# Changes to an antibody Fv against a Bacillus ArpU family transcriptional regulator

The surface this Fv covers on its target, an ArpU family transcriptional regulator from Bacillus, is mostly helical and rich in acidic side chains. Among them lie exposed backbone groups, a few basic residues and small hydrophobic patches.

Target: MGAEQLSLLPAIDEKQVRNALIKELKVYRALKVKEENRKEQEANDATGLFPSLRNQEVLNELKVRQIERALENSLDEIEQDIIRMKYLTSRVVKDLEVCEELGLKKDRYYKLKKQATFNLSTALGII

Starting Fv: VH: QITLKESGPTLVKPTQTLTLTCTVSGFSLTRRYVHWIRQPPGKALEWLGVILDDGDKYYNAAFMSRLTITKDNSKNQVVLTMNNMDPVDTATYYCARRNGVVFGLAYWGQGTLVTVSS VL: DIQMTQSPSSLSASVGDRVTITCKASQDVSNRVAWYQQKPGKAPKLLIYDASFRDTGVPDRFSGSGYGTDFTFTISSLQPEDIATYFCQQARPMSATFGQGTKLEIK

Computed backbone of the complex, before any changes:
């Protein structure tokens, strides 16, 4: 979707979109850990090691699969690296740290991060 | 289906320049990095460098004085050029790429053995 | 330049044994570590990405852990088909570095 086509769309609260995306990416991290833990339990005949308060395995698997598809197919690799380094690590990572690691100038980094956020949000139906 | 395949000469004389081509399929070079890795017989893997989706390049410092990576996006080709070959450069050369979501090289070519000898 | 120091360099174990291989980074690499299996004459195969996640189709007996500088790869119950050389990798996109490898043999 080009810049001219974007100007014809309804106004978007970019902060609200970013916050919604970040929330989903945090859930995705937790679901990946849950998936690996469940596979380990099944491999060791230890299902039920922890009590389950919710049983939505089909929906969780679908959410993981759709987020992975969106990351892989809606972003160029530099955009994927930005999202993974910024949001998909277990610690808070500052924007400047990501810029330095990828060798990006600040203006280019923020442009790519904004585009990646928009493309992921679109692919996931958040917008 | 994602594939990478290395091609080029299998025998090079000392001091000559090696040129290897990685031909890719199933993805666009405008959207993905491609890495070059080599492995001397019986030894560890050595990362050589990467060419990014936008054409920027990063090289292993040990090789950067004689290594060049280029690409032609329309031909689906990534080219490794290494000057001043020496018998210690005898190795299997691989091109590889990440899955794009993960830190790790998920797709590898089959590799091509390059022997450097008189 | 980040060095990955892998140990042991070789290992002999029996079918059913728990096998542990370690990798130490010379500086903090967060979770940017991958583990590979390589059989003779073949390209490496990715087993573990992001320090602890199995790639698609990788058996559950393979696992990884660690963050920062100290990383561990484990085979919970060694199988005959696991004979291979195993490599860790610091997988930063601009400066990746491999460990020296661990040759794994069956007793």
């Amino acid at each position: 979707m080009g810049a001219e086509q974007l100007s014809l769309l309804p106004a978007i609260d970019e902060k609200q979109v970013r916050n919604a995306l970040i929330k989903e990416l945090k859930v995705y991290r937790a679901l990946k850990v849950k998936e690996e833990n469940r596979k380990e339990q099944e491999a060791n005949d230890a299902t039920g090691l922890f009590p389950s308060l919710r049983n939505q395995e089909v929906l969780n698997e679908l959410k993981v699969r759709q987020i992975e598809r969106a990351l892989e197919n809606s972003l160029d690799e530099i955009e994927q690296d930005i999202i993974r380094m910024k949001y998909l690590t277990s610690r808070v990572v500052k924007d400047l740290e990501v810029c330095e690691e990828l060798g990006l100038k600040k203006d280019r980094y923020y442009k790519l991060k904004k585009q990646a956020t928009f493309n992921l949000s679109t692919a996931l139906g958040i917008i | 289906q994602i594939t990478l395949k290395e091609s080029g000469p299998t025998l090079v004389k000392p001091t000559q320049t090696l040129t290897l081509t990685c031909t890719v399929s199933g993805f666009s070079l405008t959207r993905r990095y491609v890495h070059w890795i080599r492995q001397p017989p019986g030894k560890a893997l050595e990362w050589l460098g990467v060419i990014l989706d936008d054409g920027d390049k990063y090289y292993n410092a040990a090789f950067m004085s004689r290594l060049t990576i280029t690409k032609d996006n329309s031909k689906n080709q990534v080219v490794l050029t290494m000057n001043n070959m020496d018998p210690v450069d005898t190795a299997t050369y691989y091109c590889a790429r990440r899955n794009g979501v993960v830190f790790g090289l998920a797709y590898w070519g089959q590799g091509t053995l390059v022997t450097v000898s008189s | 330049d980040i060095q990955m120091t892998q140990s042991p360099s070789s290992l002999s174990a029996s079918v059913g044994d728990r096998v542990t291989i370690t990798c130490k980074a010379s500086q903090d690499v967060s979770n940017r570590v991958a583990w590979y299996q390589q059989k003779p004459g073949k390209a490496p195969k990715l087993l573990i990405y992001d320090a602890s996640f199995r790639d698609t189709g990788v058996p559950d007996r393979f696992s990884g852990s660690g963050y920062g500088t100290d990383f561990t790869f484990t085979i919970s119950s060694l199988q005959p088909e696991d004979i291979a050389t195993y490599f860790c990798q610091q997988a930063r996109p601009m400066s990746a570095t491999f460990g020296q490898g661990t040759k794994l043999e069956i007793k």

The structures and outcomes here are computed, so they are plausible estimates rather than measurements. Binder residues are marked HC (heavy chain) or LC (light chain), and unmarked residues belong to the target. Numbering is sequential along each chain. Each mutant is built on, and compared with, the best design so far, called the incumbent.

## Mutant 1: HC R98K and LC M94L

HC R98, in CDR-H3, forms salt bridges with target E77 and D81, while LC M94, in CDR-L3, rests against L102. In this binder, the two changes boost predicted binding, and both carry forward.

HC K98 keeps both bridges, though it sits near the like charge of R84, and LC L94 still meets L102. Elsewhere, the HC G100 backbone gains a hydrogen bond to R84 and HC V101 reaches E68. CDR-H3 may be settling more favorably, but neither change can be credited alone.

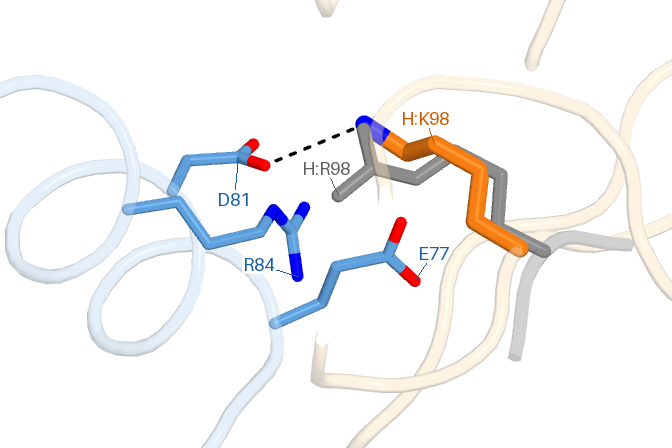
HC R98K, with the old side chain in gray, the new one in orange, and target E77, D81 and R84 in blue. The close-ups each come from a single predicted structure, whose polar contacts are dashed; the description keeps to bonds found in a majority of the models.

## Mutant 2: LC L94I

LC L94 makes a hydrophobic contact with target L102. Isoleucine yields a binder expected to grip the target about as firmly as the incumbent, which stays.

LC I94 also touches L102, suggesting that this contact tolerates either branching pattern.

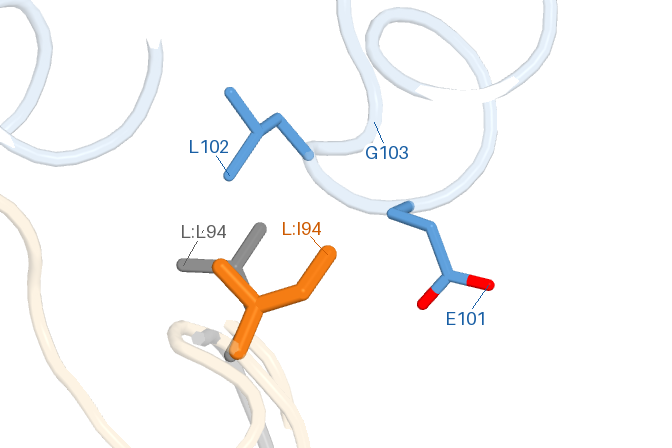
LC L94I beside target E101, L102 and G103.

## Mutant 3: HC Y33N and HC K98Q

HC Y33, in CDR-H1, lies against target E77, bonds to it through the backbone and hydrogen-bonds to D81. HC K98 pairs with the same acids. With both changes in place, the modelled binder appears to underperform the incumbent badly.

No reliable binding position emerges. Shortening one side chain and neutralizing the other could each loosen the hold on these acids.

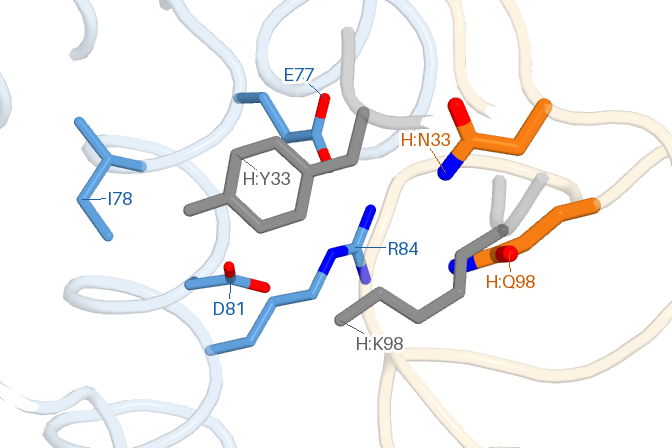
HC K98Q and HC Y33N with target E77, I78, D81 and R84.

## Mutant 4: HC Y33N

Here HC K98 stays, and only the tyrosine contacting E77 and D81 changes. By the model's reckoning, the HC Y33N variant is a far weaker binder than the incumbent.

Its placement is again uncertain, so this change alone suffices for a large loss. Asparagine is probably too short to cover E77 while reaching D81.

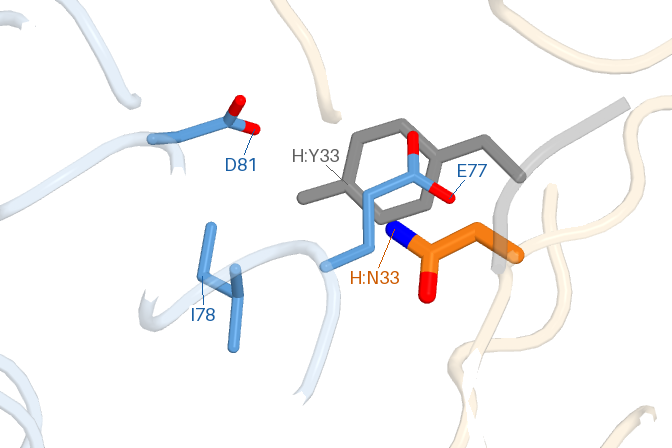
HC Y33N with target E77, I78 and D81.

## Mutant 5: HC D53N and HC F103P

HC D53, in CDR-H2, sits near another negative charge, target D76. HC F103, in CDR-H3, leans on R84 and M85. Bottom line on this pair: greatly improved predicted binding, and both changes enter the incumbent.

HC N53 hydrogen-bonds to the I78 backbone, and HC P103 retains contact with R84 but not M85. The gain comes even though HC K98 loses its salt bridges. Relief of repulsion from D76 is a plausible cause, as is a loop stiffened by proline, and the two cannot be separated here.

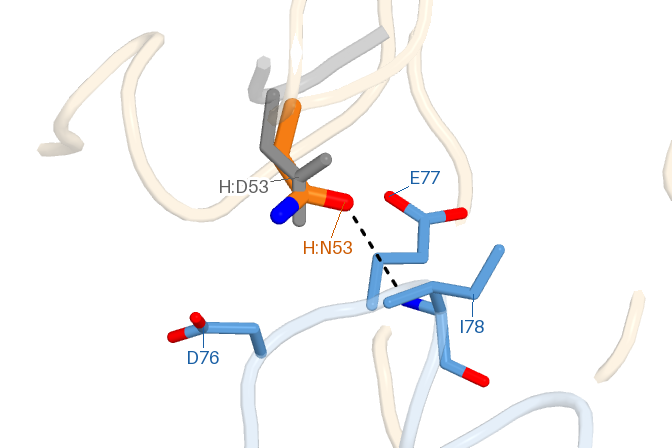
HC D53N beside target D76, E77 and I78.

## Mutant 6: HC G100E and LC L94M

The backbone of HC G100, in CDR-H3, hydrogen-bonds to target E72, and LC L94 touches L102. In this binder, the changes sharply reduce computed binding.

The complex is too uncertain to assign contacts. Methionine is accommodated in the starting Fv, so suspicion falls on the glutamate, which would bring bulk and negative charge close to E72.

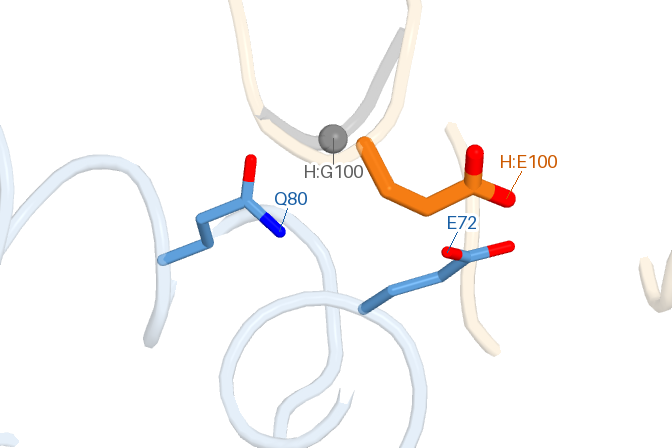
HC G100E near target E72 and Q80.

## Mutant 7: HC R31T and HC R32K

In CDR-H1, HC R31 forms a salt bridge with target D76 and hydrogen-bonds to the backbone of N73, L75 and E77. HC R32 pairs with E72 and bonds to the E72 and L75 backbone. Replacing both yields a binder predicted to grip far less firmly than the incumbent.

The Fv finds no dependable position. Arginine can donate hydrogen bonds in several directions at once, a network that threonine and lysine probably cannot reproduce.

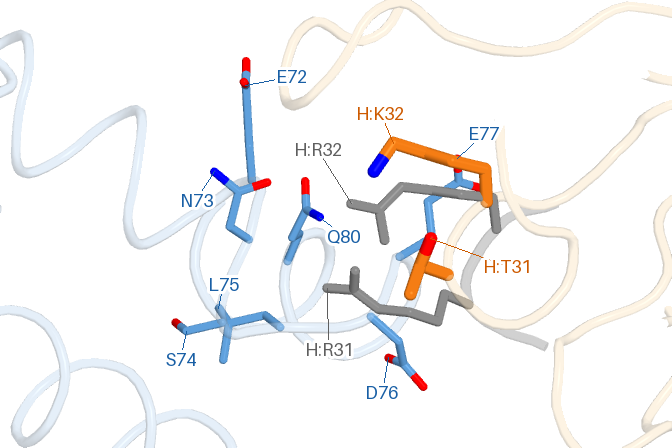
HC R31T and HC R32K along target E72 through E77.

## Mutant 8: HC G100P

This change involves only the glycine whose backbone bonds to target E72. With proline in place, the binder appears in the model to fall far short of the incumbent.

There is no trustworthy complex to inspect. Proline removes the backbone NH, adds bulk and restricts torsion angles, so the loop may depend on glycine's small size and flexibility.

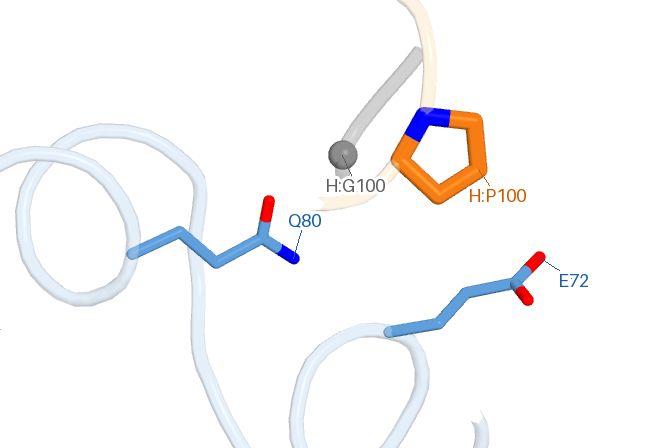
HC G100P near target E72 and Q80.

## Mutant 9: HC Y33R and LC F53W

HC Y33 now contacts target E77, I78 and D81, while LC F53, in CDR-L2, covers K32, V33 and E36. By the model's reckoning, this variant is a weaker binder than the incumbent.

HC R33 forms salt bridges with E77 and D81 but leaves I78, and HC N53 loses its bond to the I78 backbone. LC W53 keeps the phenylalanine's partners. Added charge pairing may not repay the lost fit around I78, though the larger tryptophan could also contribute.

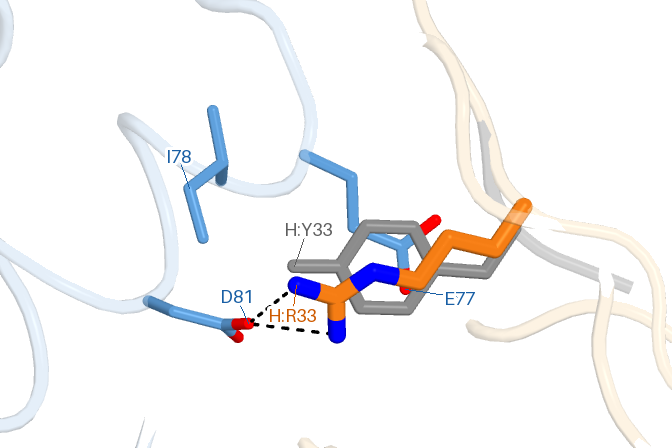
HC Y33R with target E77, I78 and D81.

## Mutant 10: HC N53R and HC Y58P

HC N53 bonds to the target I78 backbone, while HC Y58, also in CDR-H2, only grazes L102 and G103. Bottom line on these changes: much poorer predicted binding.

The binding geometry is unresolved. Arginine may be too long for the space beside I78, or proline may distort CDR-H2.

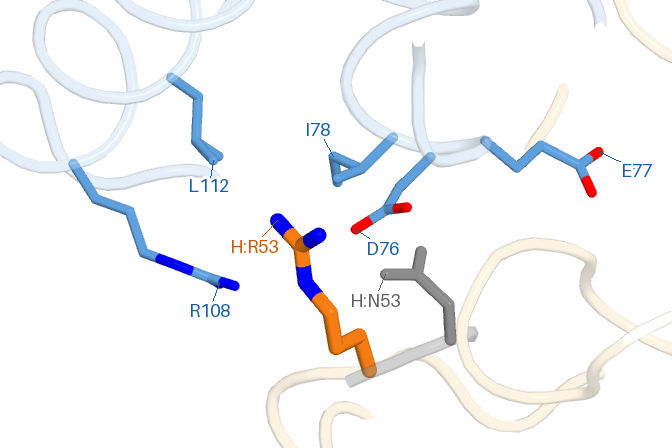
HC N53R, overlaid on the incumbent's pose, with target D76, E77, I78 and R108.

## Mutant 11: LC F53K

The LC F53 ring lies across target K32, V33 and E36. In this binder, lysine is expected to reduce binding severely.

LC K53 makes no lasting target contact, even with acidic E36 available. This helical patch seems to prefer a broad nonpolar face, and target K32 may repel the new charge.

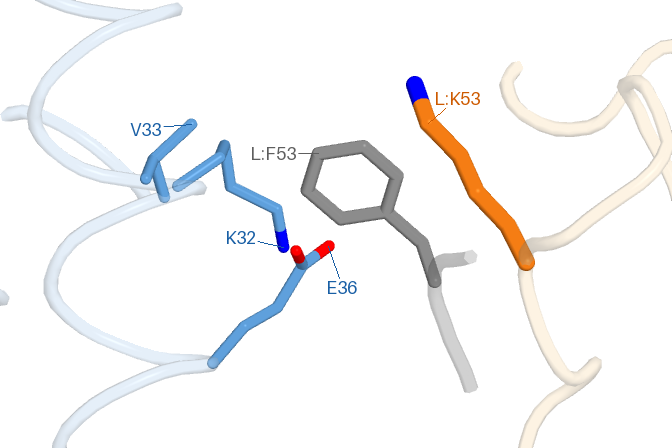
LC F53K with target K32, V33 and E36.

## Mutant 12: HC R31H

HC R31 pairs with target D76 and reaches the backbone of N73 and L75. Histidine yields a binder predicted to hold the target less firmly than the incumbent.

HC H31 hydrogen-bonds to D76 and keeps the main-chain bond to E77. The salt bridge and the bonds to N73 and L75 disappear, as does the HC N53 bond to I78. Histidine likely lacks the reach this site calls for.

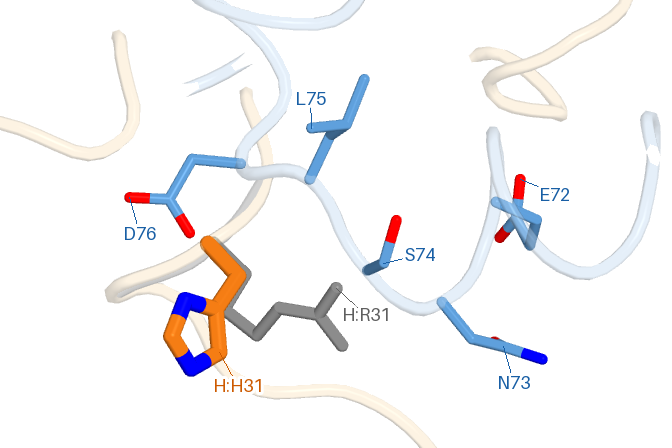
HC R31H along target E72 through D76.

## Mutant 13: HC D56S

HC D56, in CDR-H2, forms a salt bridge with target R108. With serine in place, the modelled binder appears to outbind the incumbent, and the change carries forward.

HC S56 has no persistent target contact, and HC R31 loses its salt bridge to D76. However, HC L52 now meets I78, and HC N53 rests against D76 and hydrogen-bonds to it. Removing a negative charge may let the loop sit better on this acidic surface.

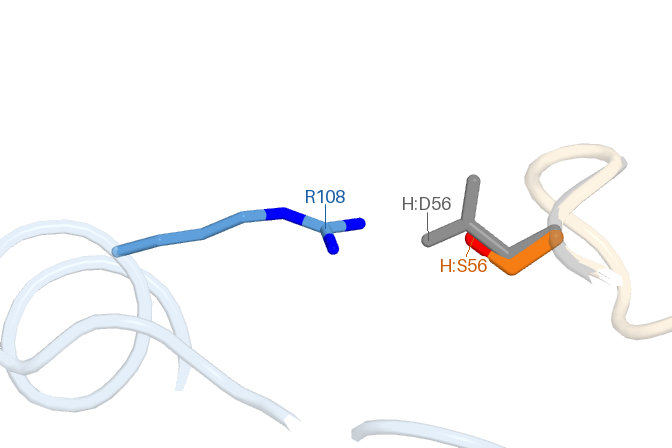
HC D56S with target R108.

## Mutant 14: HC G100S and HC V101R

The HC G100 backbone now bonds to target E72 and R84, and HC V101 touches E68. By the model's reckoning, this variant binds much more weakly than the incumbent.

HC S100 presses against E72 and makes a backbone bond to Q80. HC R101 gains a salt bridge with E68 and a backbone bond to R84. Meanwhile, HC R97 loses its bridge to E72 and HC N53 leaves D76. The added bulk probably disturbs more than the new charge pair repays.

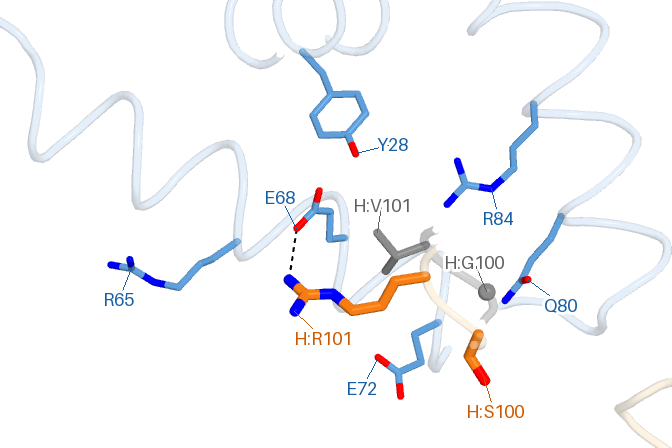
HC V101R and HC G100S among target E68, E72, Q80 and R84.

## Mutant 15: LC P93G and LC L94F

LC P93, in CDR-L3, nestles against target D81, E101 and L102, and LC L94 also meets L102. Bottom line on this pair: far poorer computed binding.

LC G93 makes only a backbone hydrogen bond to E101, while LC F94 stays on L102. Losing proline's contact surface and rigidity is a likely cost, although the bulkier phenylalanine may share the blame.

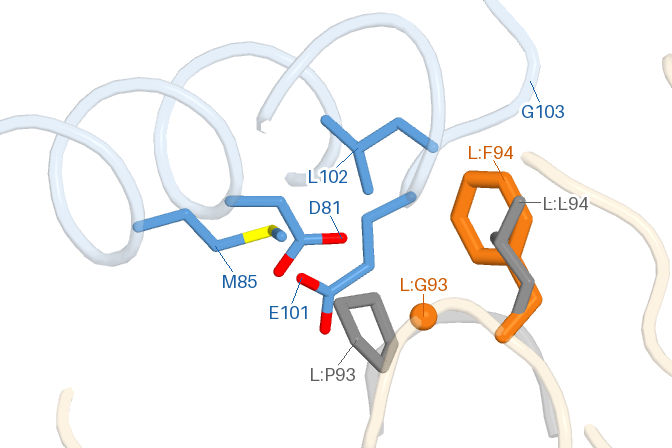
LC P93G and LC L94F with target D81, M85, E101 and L102.

## The final design and what the target favors

Mutant 13 is the best overall, with predicted binding far better than that of the starting Fv. It carries HC D53N, HC D56S, HC R98K, HC F103P and LC M94L.

Final Fv: VH: QITLKESGPTLVKPTQTLTLTCTVSGFSLTRRYVHWIRQPPGKALEWLGVILNDGSKYYNAAFMSRLTITKDNSKNQVVLTMNNMDPVDTATYYCARKNGVVPGLAYWGQGTLVTVSS VL: DIQMTQSPSSLSASVGDRVTITCKASQDVSNRVAWYQQKPGKAPKLLIYDASFRDTGVPDRFSGSGYGTDFTFTISSLQPEDIATYFCQQARPLSATFGQGTKLEIK

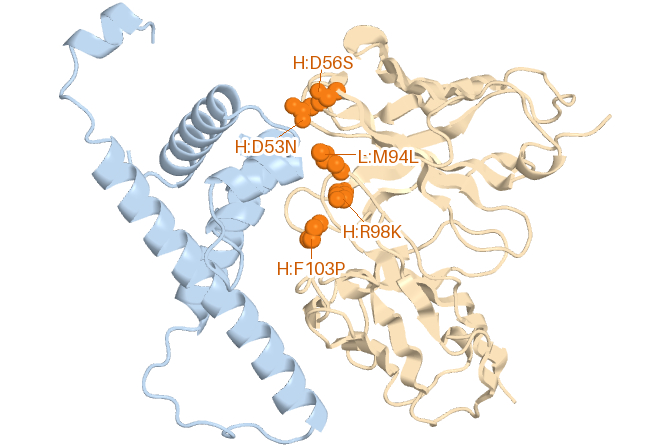
The whole final complex, with the target in pale blue, the binder in pale orange and side chains that differ from the start as orange spheres.

The predictions favor an interface centered on target E72 through R84. They prefer arginines at HC 31 and HC 32 to reach exposed backbone, and tyrosine at HC 33 to span E77, I78 and D81. In CDR-H2 they favor small neutral polar residues at HC 53 and HC 56, leaving HC D54 to pair with R108. The preferred CDR-H3 keeps HC R97 paired with E72, glycine at HC 100, and compact nonpolar residues at HC 101 and HC 103.

On the light chain, the predictions favor an aromatic ring at LC 53, proline at LC 93 and either leucine or isoleucine at LC 94. LC R32 and LC R92 pair with E101, and LC R54 with E36, though no mutant tests these arginines.

The things to avoid appear to be negative charge beside D76, bulk at HC 100, shorter side chains in CDR-H1 and charged replacements for the contacting aromatic rings. Even on this acidic surface, the predictions favor close fit and backbone hydrogen bonds over extra salt bridges.